The chemical problem at this site is covering a broad spread of aromatic and aliphatic side chains while accommodating the lysines, arginines and backbone polar groups among them. The target is GL18085 from Sophophora, possibly just one domain of it, and the binder is a helical minibinder of 89 residues. Nothing here rests on a binding measurement: structures and outcomes alike are predictions.

Target sequence: MIDSVCSDFNRSYLSNVSLVVRNSRVYFDTFLLRRLDPGVTMDLEFRIGVPKTREYKRIFQYSLDMCSILALKKSSMFKRWFSTFFEAGNFPRYCPVHPNHYFLKDYNYNTLFIPTFLYAGQYKVTFNMTQYRDKRKTRDFVVACAFYAEIK

Starting binder: LLLKLLKLWQLMKKNASKEDILEVGEKIGKFMDENEDVEDQVKKMMKDYISYVKNSDYRAARITLFAIIVIIEAKEEGGEELLMYYLNN

In the starting model, binder helix 3 lies along the target strand running from Lys57 to Ser63. Helix 4 reaches from there to the target's Trp81, Phe117 and Tyr119, and helix 5 meets its Met77 and Arg80. All mutations are in the binder, and each variant is built on and compared with the reference, the best design so far.

A60I changes a helix 4 alanine that only grazes target Ile59. It is predicted to be tolerated, with no real gain, so the starting design remains the reference. The isoleucine reaches target Ile48 and Lys57, but binder Tyr52 loses its hold on target Ile59 and binder Arg59 leaves target Ile48. The added bulk seems to trade one set of contacts for another.

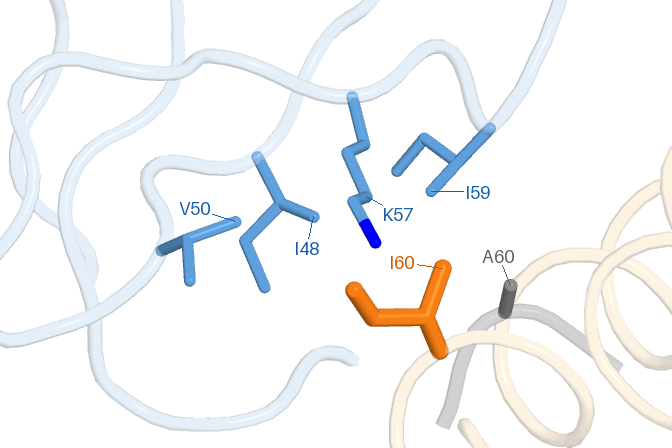
A60I near target Ile48, Lys57 and Ile59, with the old side chain gray, the new one orange and target residues blue. In every panel, a dashed line is a polar contact in that particular model; the discussion ignores those that don't recur across predictions.

R59L/A74T alters both ends of helix 4. Binder Arg59 rests against target Ile48 and Tyr119 and hydrogen bonds to the backbone of target Ala120, while binder Ala74 only brushes target Leu72, Ser76 and Phe78. The variant comes out ahead in the prediction and becomes the reference. The leucine gives up the hydrogen bond but keeps the Ile48 and Tyr119 contacts, and the threonine settles against Leu72. Leucine may suit that nonpolar patch better than a charge does, and threonine may fill spare room, but neither can be credited separately.

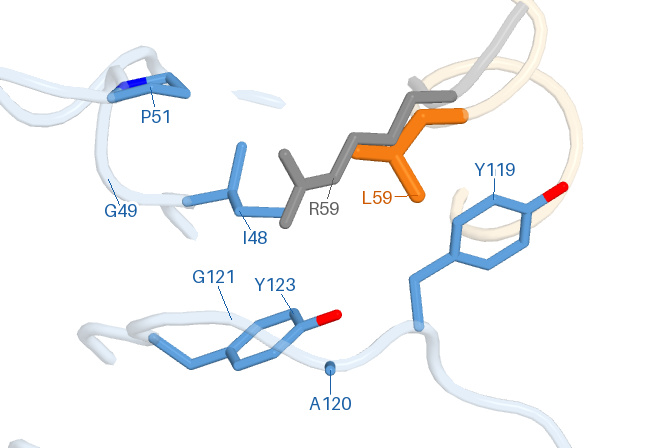
R59L with target Ile48, Tyr119, Ala120 and Tyr123.

M45W/I63V enlarges binder Met45, which lies on target Phe60 and Tyr62 from helix 3, and trims binder Ile63, which touches target Ile59 and Phe60 from helix 4. The pair is computed to be strongly unfavorable. No reliable binding arrangement emerges, so there are no new contacts to inspect. Tryptophan could crowd the aromatic rings, or valine could leave a gap.

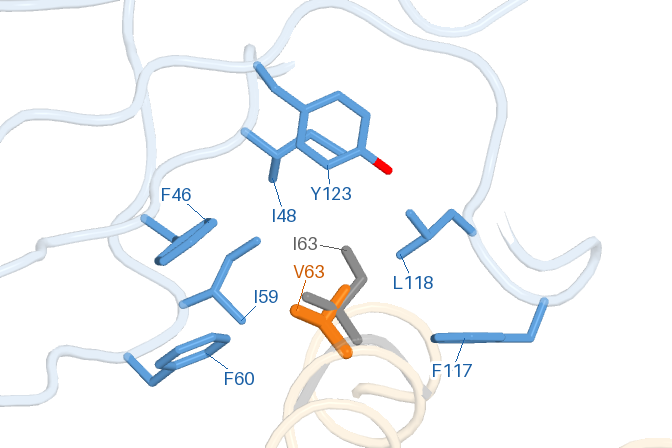
I63V among target Ile48, Ile59, Phe60, Leu118 and Tyr123.

A67D puts a carboxylate where a helix 4 methyl group meets target Phe60. This is predicted to be severely damaging, and the binder can no longer be placed with confidence. A likely reason is that aspartate must shed water against a phenyl ring that offers no compensating charge or hydrogen bond.

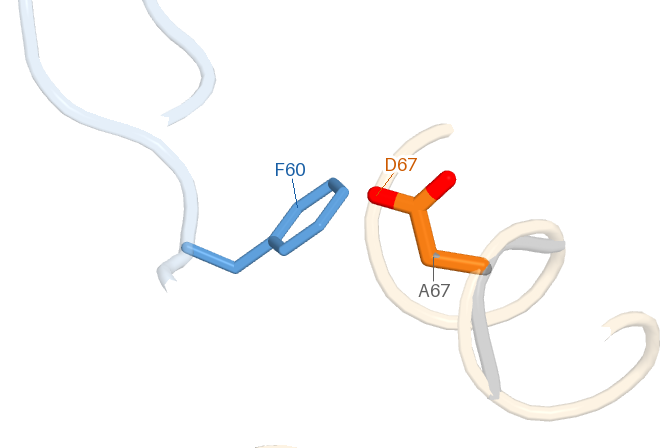
A67D beside target Phe60, with the variant overlaid on the earlier pose.

M45E/F66Y replaces the methionine covering target Phe60 and Tyr62, along with binder Phe66, which contacts target Trp81. The variant falls far behind in the prediction, with no trustworthy model of the complex. Both mutations bring polar groups to hydrophobic contacts, so either could carry a desolvation cost.

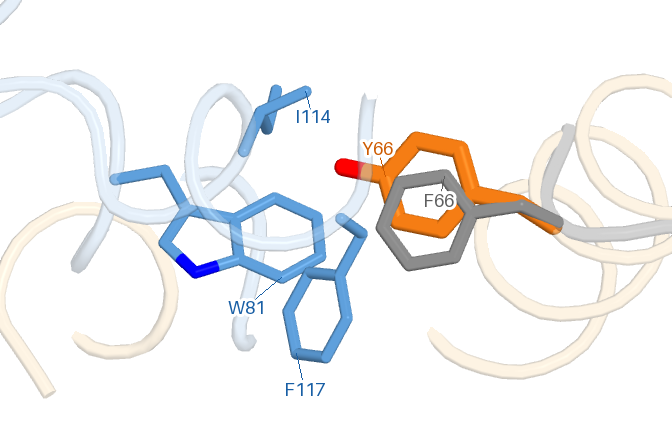
F66Y near target Trp81, Ile114 and Phe117, superimposed on the earlier pose.

Q41L/Y52K changes two helix 3 residues that hydrogen bond to the target strand's backbone. Binder Gln41 bonds to target Ser63 and leans on target Tyr62, while binder Tyr52 both bonds to and lies against target Ile59. The computed result is highly unfavorable. The binder moves, both new side chains only skim the target, and binder Glu39 and Met45 lose target Tyr62 and Phe60, respectively. Those backbone bonds may hold the helix in register, though their separate importance is unresolved.

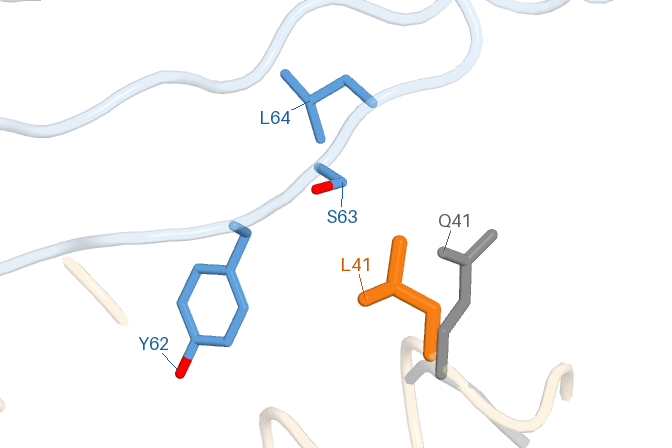
Q41L with target Tyr62, Ser63 and Leu64, the old binder overlaid on the new pose.

E39D/I71L makes two conservative swaps around target Tyr62. The binder's loop residue Glu39 touches the ring and hydrogen bonds to it, and its Ile71 touches it from helix 4. The variant is predicted to be very damaging. Aspartate keeps the hydrogen bond without the packing, leucine still meets Tyr62, and binder Arg62 loses target Tyr119. These modest changes do not explain so large a drop.

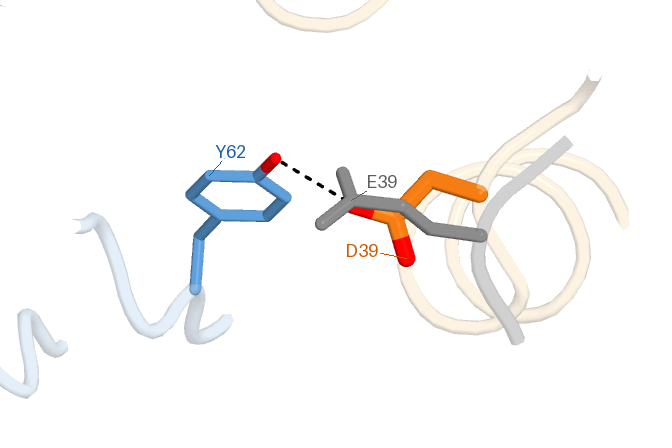
E39D next to target Tyr62.

T74P substitutes the threonine that sits against target Leu72 late in helix 4. It is predicted to be tolerated, about level with the reference, which keeps threonine. Proline contacts target Phe78 instead, and binder Glu73 loses a hydrogen bond to target Ser76. Proline probably costs less near this helix end than it would mid-helix, and it still finds a nonpolar partner.

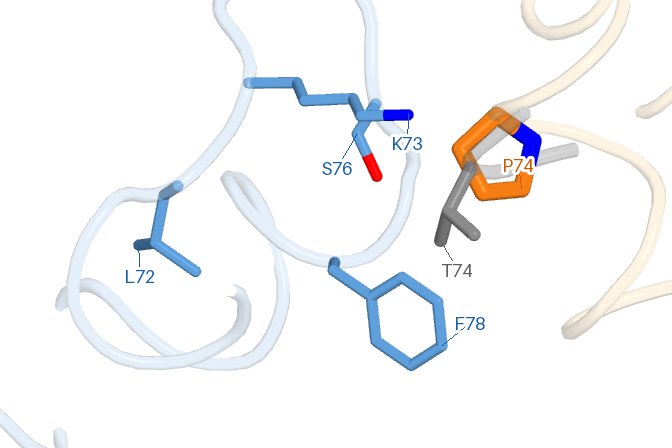
T74P with target Leu72, Lys73, Ser76 and Phe78.

Q41E/T64I alters the glutamine at target Tyr62 and Ser63, plus binder Thr64, a helix 4 residue just within reach of target Ile59 and Phe60. The computed effect is neutral, and neither mutation is kept. Glutamate preserves the glutamine's contacts and adds a hydrogen bond to the Ser63 side chain. The new isoleucine meets Phe60, but binder Ile63 loses it, so gains and losses may cancel.

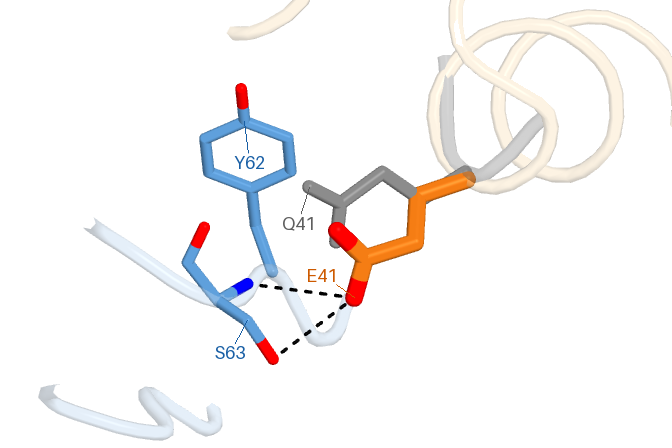
Q41E alongside target Tyr62 and Ser63.

M45G removes the side chain that spans target Phe60 and Tyr62. It comes out well behind in the prediction. Glycine makes no lasting contact, and although binder Ile71 picks up Phe60, binder Ile63 loses it. This mutation isolates position 45, and suggests that methionine supplies needed hydrophobic cover, though glycine may also weaken helix 3.

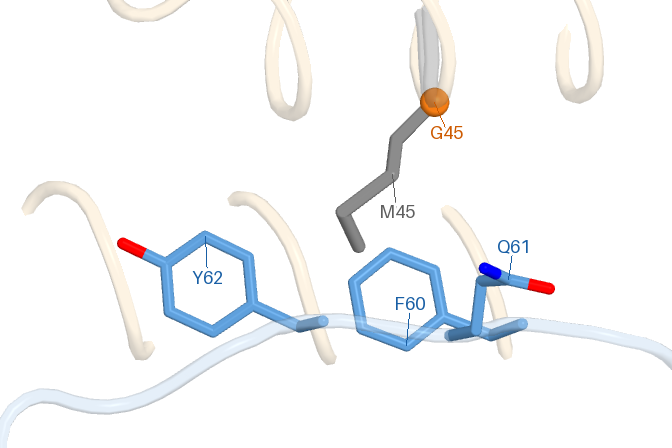
M45G facing target Phe60, Gln61 and Tyr62.

E80Y replaces a helix 5 glutamate that, in the reference, hydrogen bonds to target Ser75, touches target Ser76 and forms a salt bridge with target Arg80. It is predicted to be advantageous and becomes the reference, joining R59L/A74T. Tyrosine lies across target Ser75, Ser76 and Met77 and hydrogen bonds to the arginine. Broader packing with a polar link retained apparently outweighs losing the salt bridge, as well as another between binder Glu77 and target Lys74.

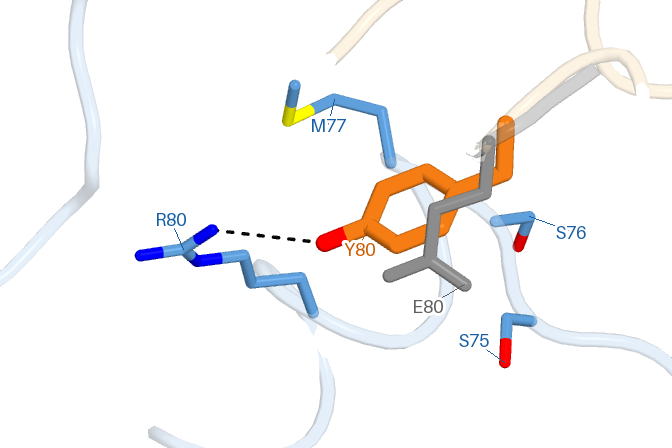
E80Y with target Ser75, Ser76, Met77 and Arg80.

S56N changes a serine in the binder loop before helix 4 that has no persistent target contact. It is computed to be unfavorable. Asparagine makes no steady contact either, yet the binder repositions: its Lys14 gains target Tyr119, its Lys13 loses target Phe117, and its Phe66 loses target Pro115 and Leu118. The effect is presumably indirect, perhaps through loop geometry.

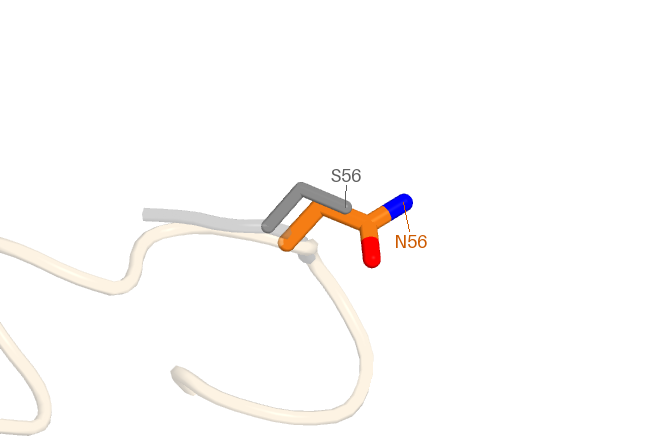
S56N, with no target residue close enough to be drawn.

E76K reverses the charge of a binder loop residue whose backbone hydrogen bonds to target Lys74. The variant lands far behind in the prediction. The new lysine does not engage the target, the binding arrangement changes, and binder Met45 and Ile63 lose target Tyr62 and Phe60, respectively. A backbone bond does not itself require glutamate, so repulsion from the target's Lys73 and Lys74 is a plausible cause.

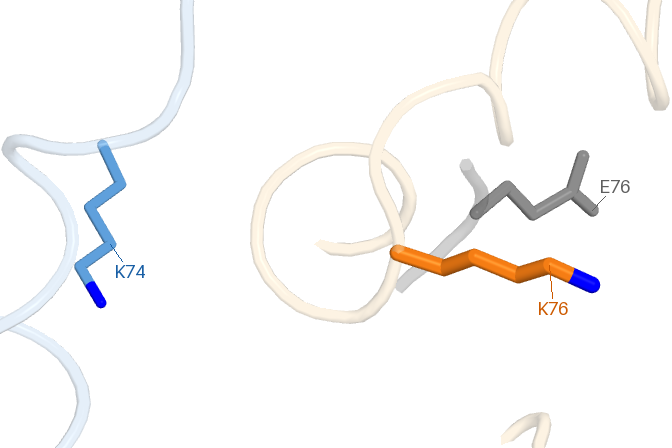
E76K near target Lys74.

Y80K exchanges the tyrosine that covers target Ser75, Ser76 and Met77 and bonds to target Arg80. It is predicted to be heavily damaging. Lysine holds no stable contact, and binder Tyr52 also loses its packing with target Ile59. Glutamate and tyrosine can both accept a hydrogen bond from arginine, whereas lysine cannot and is probably repelled.

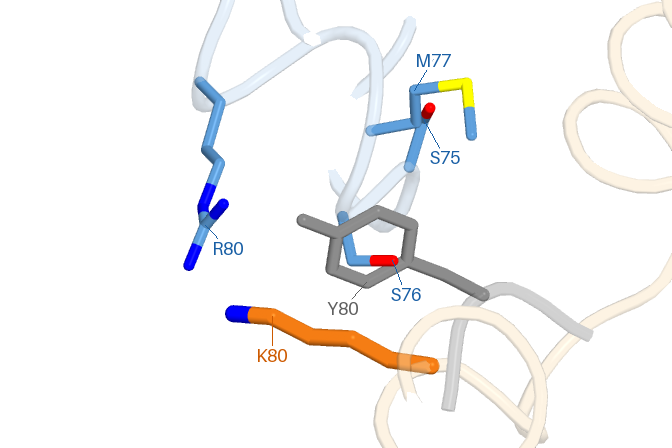
Y80K with target Ser75, Ser76, Met77 and Arg80.

I71F puts an aromatic ring in place of the helix 4 isoleucine touching target Tyr62. It is computed to be markedly unfavorable and yields no dependable complex. The ring may be too large for the space. A need for isoleucine's particular shape would also fit E39D/I71L, although that variant cannot establish it.

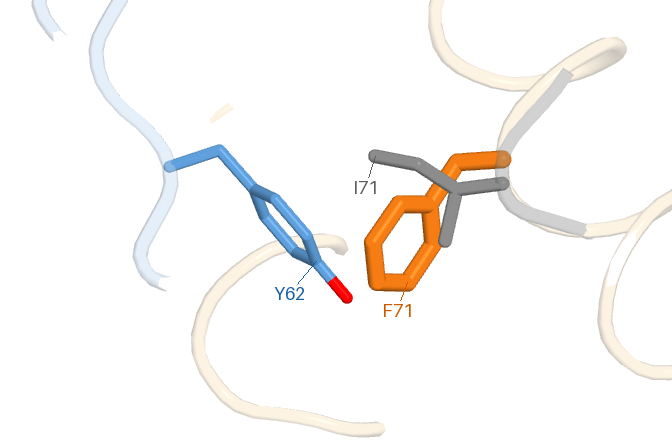
I71F beside target Tyr62, with the variant overlaid on the earlier pose.

The best design overall is R59L/A74T/E80Y, which comes out far ahead of the start in the prediction and has a confidently modelled interface.

Final binder: LLLKLLKLWQLMKKNASKEDILEVGEKIGKFMDENEDVEDQVKKMMKDYISYVKNSDYLAARITLFAIIVIIETKEEGGYELLMYYLNN

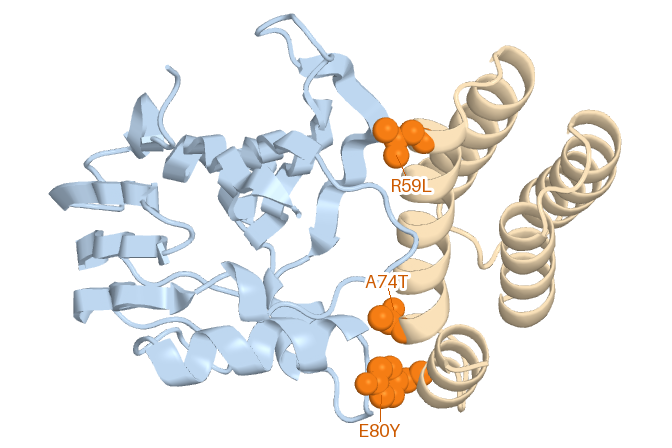
The final complex, with the target pale blue, the binder pale orange and side chains differing from the start as orange spheres.

The predictions favor a close-fitting nonpolar center over target Ile59, Phe60 and Tyr62, supplied by binder Met45, Ile63, Ala67 and Ile71. Single mutations argue against glycine at 45, aspartate at 67 and phenylalanine at 71, while extra bulk at 60, or at 64 alongside Q41E, brings no net gain. Binder Phe66 and Val70 extend the cover to target Trp81. Along the target strand, the favored designs keep hydrogen bonds from binder Glu39, Tyr52 and a glutamine or glutamate at 41, though these positions are only tested in pairs.

Toward the edges, the predictions favor binder Leu59 against target Ile48 and Tyr119 together with Thr74 near target Leu72, with proline an equal alternative at 74. The clearest single gain is binder Tyr80, which combines ring packing with a hydrogen bond to target Arg80. They disfavor lysine at binder positions 76 and 80, which face basic target residues, and they prefer serine to asparagine at binder position 56, even though it makes no steady contact with the target.